# Varying a nanobody against a fungal DUF4440 protein

The nanobody covers a surface of strands, loops and a short stretch of helix on a DUF4440 domain-containing protein from leotiomyceta. Aromatic side chains, methionines and prolines lie there alongside polar and charged groups.

Target sequence: MNPLLHDTILALEDQTWKALKHSGTALLPFLSHDCIMLFPMGMKVSAKTSPNLEDVMRSEAFIPWKRYRLNDVEVTPLGTEAAIISYRVVATRQHVAEDDDEEQDEFRALISSTWRKDPEAGKWLMVVHQQTPYPNDIDD

Starting nanobody: QLQLVESGGGLVQAGGSMRLSCAASRNLGISSMGWHRQAPGKQRELVAKISGDRTKYADSVKGRFTISRDNTKNTVYLQMNSLKVEDTAVYYCAAYVEDLGLEYWGQGTQVTVSS

The two are predicted to dock like this:
């Protein structure tokens, strides 16, 4: 593994989580125009779906993340112009009307994201993101 | 993208009953729906929430209010029995698309309980 590639992709992924602490709109510059997001419970979101990805991220209903931690990070090169990052995340959201600590359960998931270097922009953009959640109430 | 339409509010005598309804304009993967209320000068508080088969109630309404959901109509109901003057508030429907991190609110419906 090229250590520079690992650090580059990890930094990009971490920046997407930092962006999502501010807003869904802040994520959009990291995404390729053909980005596909695979959320839990069969929810696929892309430029071609309804709701589409831009609408979801720009929505005023979006609840930013409050805090997050990435663990067990691995970066797998796919040649020189693409890579997959996989990791475990533990995160909580900023709920505006929340006044019950029991509704502040942590989000836990195995995550994979695929990054591709865009030849026209000369920068890395996310093309796939997938979340595989697991329960937090038994063996953590 | 998703709109919530509440209905069923109005004026009712203490001890009476009232049923609120809230319909979501579409299903974006709604994981839970619920009701909050806000009395004048007070903060908005959870009244009842339903997620799948699980329900949660504020202590002040347990045994008097019942939440139910018709998933085929994307609609949540709040049956309010044995109403008290202190139940007077604007009642807001909420819908959560938890997997996308989205929280939607209705415009609210006034419930007024007269003595």

Residues are numbered sequentially along each chain, not by an antibody scheme. All structures are computed, and each effect on binding is a judgment drawn from a predicted interface, not a measurement.

The starting design, our first lead, makes most of its contacts through CDR3, its third binding loop. Each design below carries one mutation relative to the current lead.

## 1. Asp99Lys

Reversing this CDR3 charge is predicted to be very harmful. Binder Asp99 rests against target Pro40, whereas the lysine design cannot be placed reliably on the target. A long, charged side chain may be a poor match for this nonpolar spot.

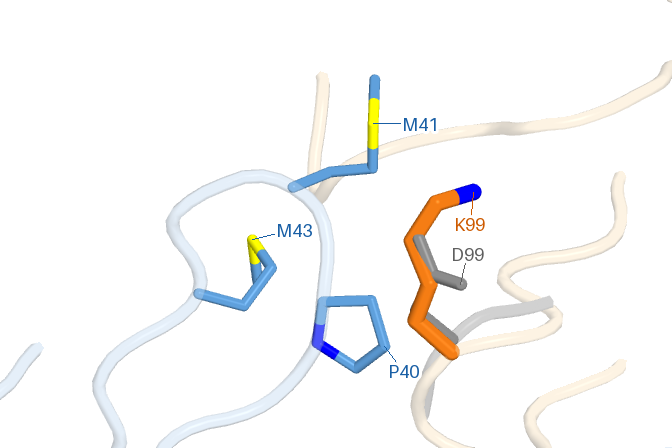
Asp99Lys beside target Pro40, Met41 and Met43, with the old side chain in gray, the new in orange and the target residues in blue. The close-ups each come from a single predicted structure, whose polar contacts are dashed; the text follows the consensus of the predictions, so the two can differ.

## 2. Gly101Asn

With asparagine replacing this CDR3 glycine, the modelled interface improves. Glycine offers only a backbone hydrogen bond to target Ile63. Asparagine keeps it, lies against target Phe62 and Trp65, and adds hydrogen bonds to the target's Ile63 backbone and Arg93. Binder Glu103 also engages target His95. The amide probably fills unused space while satisfying nearby polar groups. This design becomes the current lead.

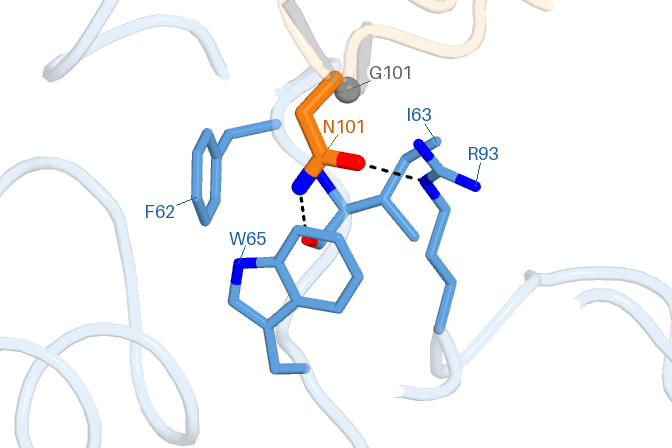
Gly101Asn with target Phe62, Ile63, Trp65 and Arg93.

## 3. Leu100Trp

Tryptophan at CDR3 position 100 comes out far behind in the prediction. Leucine nestles against target Phe39, Met43 and Val56, but no dependable complex emerges with tryptophan. The rigid indole is presumably too large for this hydrophobic patch.

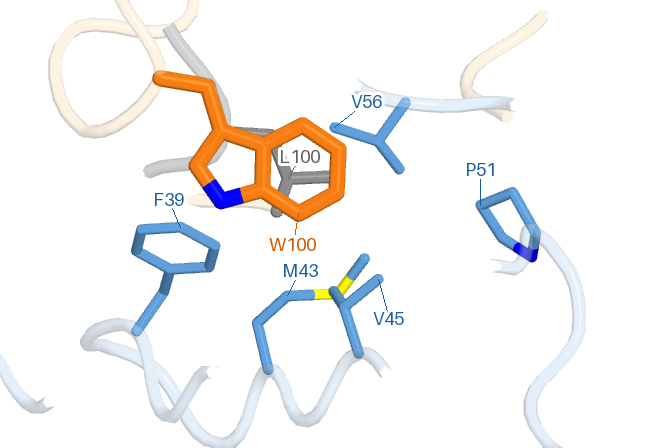
Leu100Trp with target Phe39, Met43, Val45, Pro51 and Val56.

## 4. Tyr104Trp

Enlarging this CDR3 ring is computed to be strongly unfavorable. Either residue leans on target Ala61, so the local contact does not explain the result. Elsewhere, binder Arg44 parts from target Ala97 and binder Glu103 stops packing against target His95, which may reflect a shift of the nanobody.

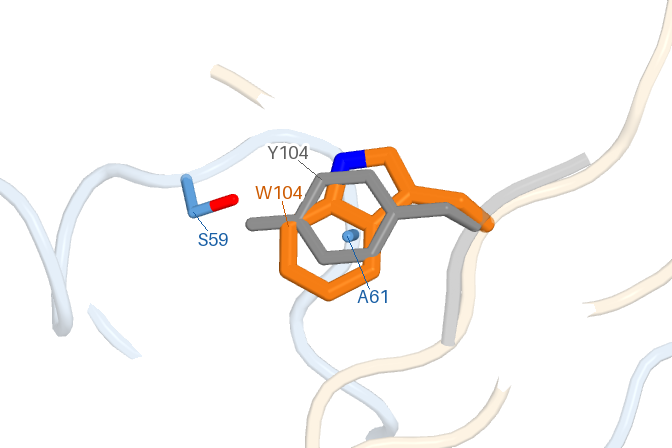
Tyr104Trp near target Ser59 and Ala61.

## 5. Leu28Asn

The modelled interface deteriorates when this CDR1 leucine becomes asparagine. Both side chains only graze target Met43 and Pro51. Binder Arg44 and Glu103 lose the same packing as in the previous design, so the cost of a polar residue here may be partly indirect.

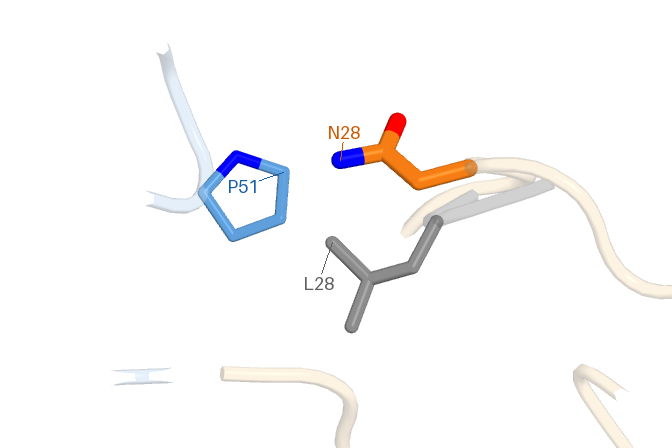
Leu28Asn beside target Pro51.

## 6. Leu100Val

Shortening binder Leu100 to valine is predicted to be very harmful. Valine still reaches target Phe39, Met43 and Val56. Binder Asp99 loses target Met41, while binder Asn101 gains packing against target Arg93. These changes hardly account for so large an effect, but together with the tryptophan result they suggest that the patch needs leucine's particular shape.

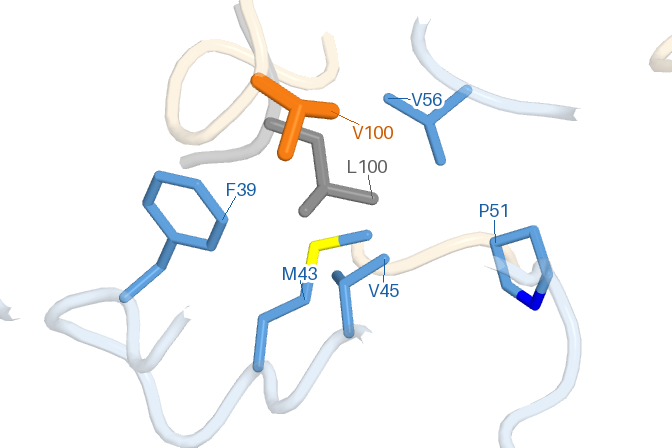
Leu100Val with target Phe39, Met43, Val45, Pro51 and Val56.

## 7. Asp99Val

Valine at binder position 99 comes out ahead in the prediction. In the current lead, aspartate touches target Pro40 and Met41, and valine extends this to Met43. A nonpolar side chain can probably cover these residues without the cost of stripping water from a charge.

Elsewhere, binder Arg26 hydrogen-bonds to target Ser50, binder Lys56 forms a salt bridge with target Asp100, and binder Tyr96 meets target Ile63, although binder Glu103 leaves target His95. The new lead carries Asp99Val/Gly101Asn.

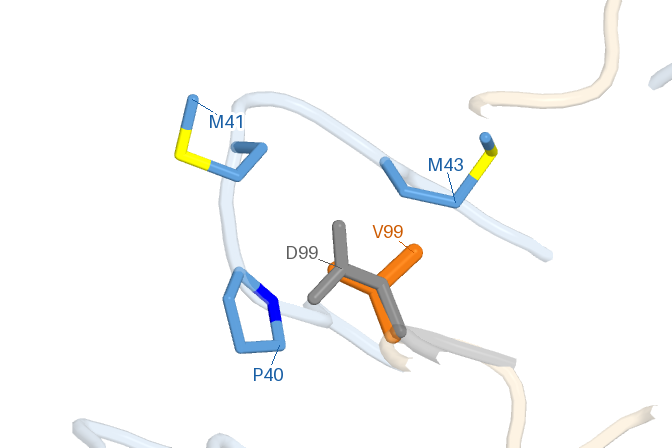
Asp99Val with target Pro40, Met41 and Met43.

## 8. Asn101Trp

Tryptophan at binder position 101 makes the modelled interface deteriorate sharply. Asparagine's network with target Phe62, Ile63, Trp65 and Arg93 gives way to a complex of uncertain arrangement. A space that accepts a small amide probably cannot hold an indole.

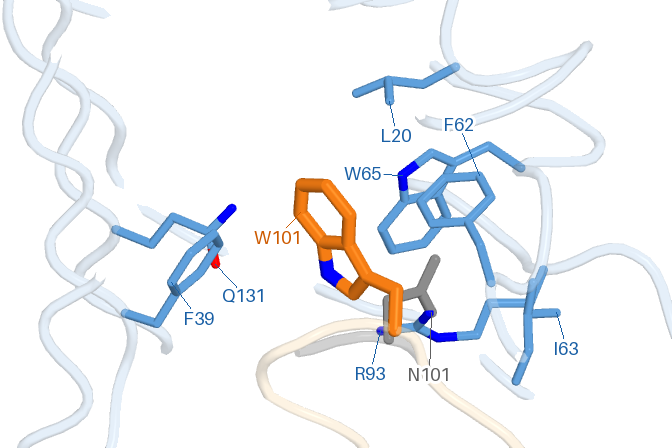
Asn101Trp among target residues including Phe62, Ile63, Trp65 and Arg93.

## 9. Tyr96Leu

Exchanging this CDR3 tyrosine for leucine is predicted to be harmless, with no clear gain. Tyrosine contacts target Ile63 and Arg93, hydrogen-bonding to the latter, whereas leucine merely brushes Ile63. The salt bridge from binder Lys56 also disappears, as does the contact of binder Leu100 with target Val56. These interactions seem dispensable in this setting, but the current lead keeps tyrosine.

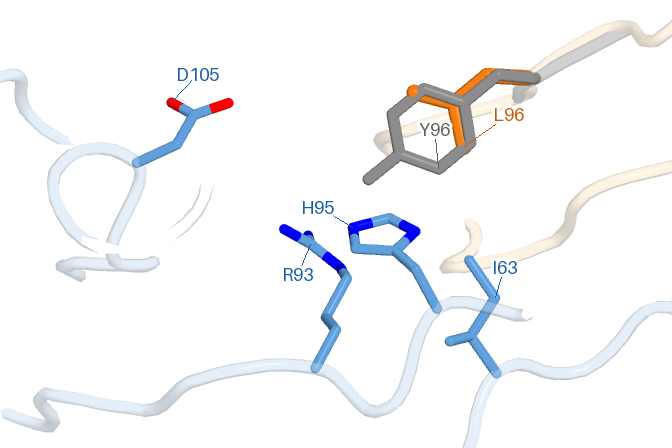
Tyr96Leu with target Ile63, Arg93, His95 and Asp105.

## 10. Leu102Tyr

Tyrosine at CDR3 position 102 is computed to be highly unfavorable. Leucine sits against target Ala61 and Phe62, while the tyrosine design finds no convincing placement. The larger ring, its hydroxyl or both may be hard to accommodate.

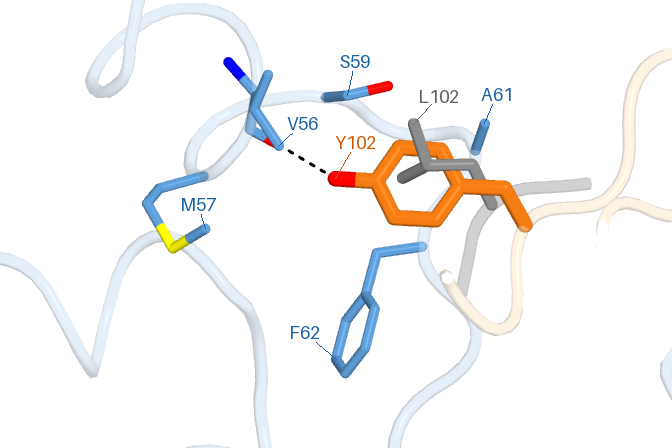
Leu102Tyr with target Val56, Met57, Ser59, Ala61 and Phe62.

## 11. Glu103Leu

Replacing this CDR3 glutamate with leucine is predicted to be helpful. Both residues form a backbone hydrogen bond with target Ala61 and lie against target Ile63, but leucine is plausibly the better partner for that hydrocarbon side chain.

Binder Glu98 also gains packing and a salt bridge with target Arg93, and binder Arg26 bonds to the backbone of target Ser50, while binder Tyr96 loses target Ile63. The current lead is now Asp99Val/Gly101Asn/Glu103Leu.

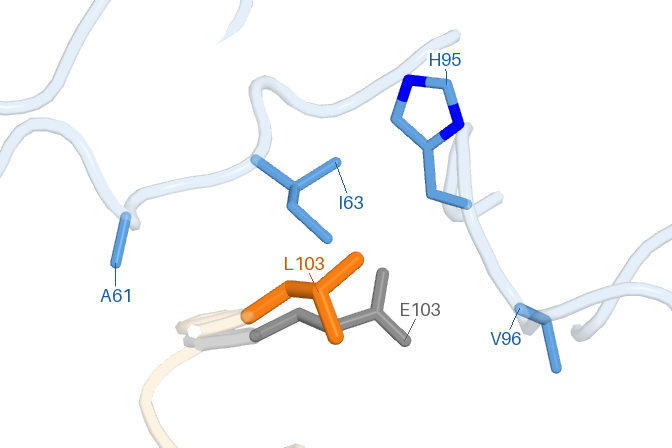
Glu103Leu with target Ala61, Ile63, His95 and Val96.

## 12. Tyr104Val

The design with valine at binder position 104 comes out behind in the prediction. Tyrosine covers target Ala61, which valine scarcely reaches. Since tryptophan also fares poorly, this position appears to suit a side chain of about tyrosine's size.

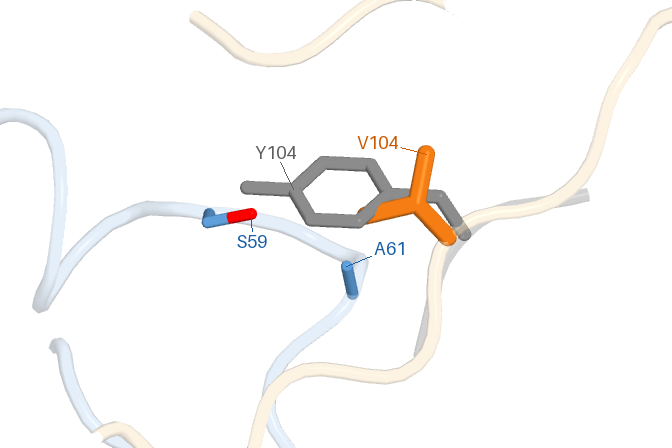
Tyr104Val near target Ser59 and Ala61.

## 13. Leu28Thr

Threonine at CDR1 position 28 is computed to be unfavorable. In the current lead, leucine rests on target Pro51, whereas threonine only skims target Met43. Binder Arg26 loses its hydrogen bonds to target Ser50, and binder Gln1 its packing against target Asp55. Leucine may help hold this edge of the nanobody in place, which would also fit the asparagine result.

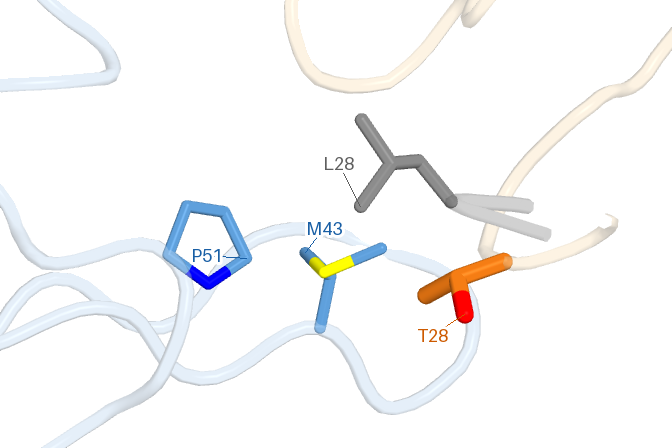
Leu28Thr with target Met43 and Pro51.

## 14. Val99Asn

The modelled interface deteriorates with asparagine at binder position 99. It retains valine's contacts with target Pro40 and Met43 but loses Met41, and binder Leu100 separates from target Val56. Even an uncharged polar group seems less suitable here than a hydrocarbon.

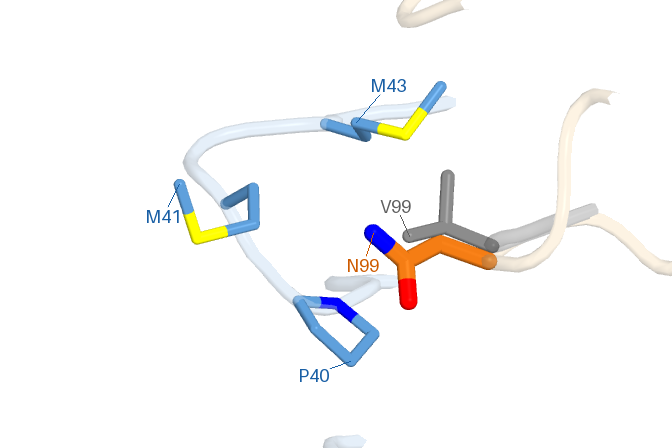
Val99Asn with target Pro40, Met41 and Met43.

## 15. Val99Thr

Threonine at the same position is predicted to be harmful. Contact with target Pro40 and Met41 persists, but Met43 is lost, and binder Leu100 again leaves target Val56. Threonine nearly matches valine in shape, with a hydroxyl in place of a methyl, so polarity is the likely cause.

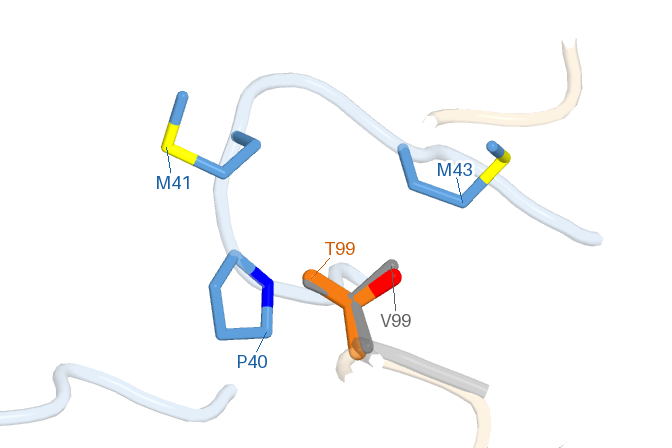
Val99Thr with target Pro40, Met41 and Met43.

## 16. Asn101Thr

Changing binder Asn101 to threonine puts the design far behind in the prediction. Threonine touches target Ile63 and preserves the bond between backbones, but loses asparagine's side-chain hydrogen bonds and its packing against target Phe62 and Trp65. Binder Tyr96 also loses its bond to target Arg93, and binder Gln1 its packing against target Asp55. Being small and polar is apparently insufficient without the amide's reach and geometry.

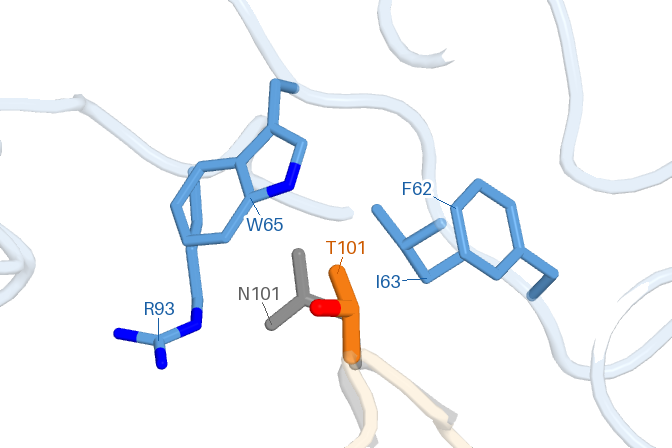
Asn101Thr with target Phe62, Ile63, Trp65 and Arg93.

## 17. Leu103Ile

Isoleucine at binder position 103 is computed to be strongly unfavorable. It keeps leucine's contacts with target Ala61 and Ile63 and even adds target Val96, so the local contacts do not explain the drop. At target Arg93, binder Asn101 gains packing, but binder Tyr96 loses its hydrogen bond and binder Glu98 its packing. Binder Arg26 also releases the backbone of target Ser50. Branching closer to the main chain may subtly displace the loop.

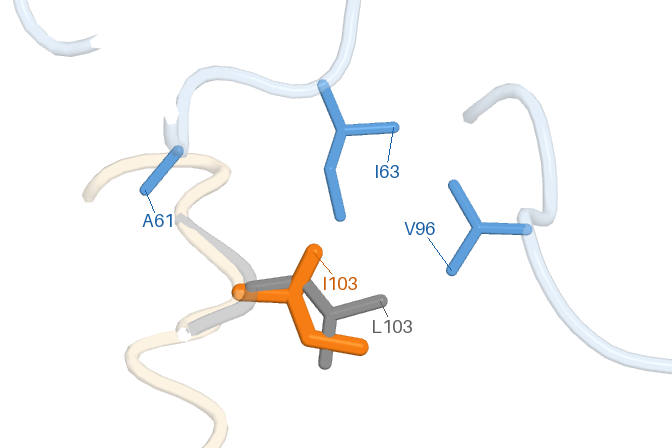
Leu103Ile with target Ala61, Ile63 and Val96.

## What the target asks of a binder

The best design of the series is Asp99Val/Gly101Asn/Glu103Leu, which comes out far ahead of the start in the prediction.

Final nanobody: QLQLVESGGGLVQAGGSMRLSCAASRNLGISSMGWHRQAPGKQRELVAKISGDRTKYADSVKGRFTISRDNTKNTVYLQMNSLKVEDTAVYYCAAYVEVLNLLYWGQGTQVTVSS

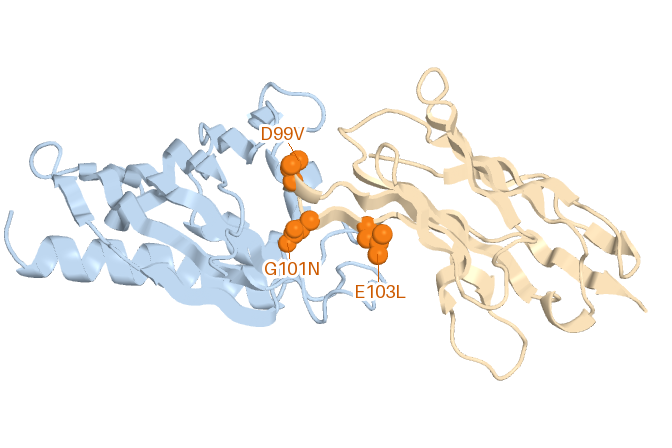
The final complex, with the target in pale blue, the binder in pale orange and the side chains that differ from the start as orange spheres.

The predictions favor a largely nonpolar CDR3 stretch built around one well-placed amide. Binder Val99 covers target Pro40, Met41 and Met43, and binder Leu100 fits against target Phe39, Met43 and Val56. Binder Asn101 hydrogen-bonds to the target's Ile63 backbone and Arg93, while binder Leu102, Leu103 and Tyr104 follow the target loop from Ala61 to Ile63. In CDR1, leucine is preferred to small polar residues at position 28, whereas CDR3 position 96 accepts either tyrosine or leucine.

The predictions argue against charge or polarity at binder position 99, bulky aromatics at 100 through 102, and tryptophan or valine at 104. They also disfavor the beta-branched residues tried at 100, 101 and 103. On this surface, side-chain shape appears to matter as much as hydrophobicity.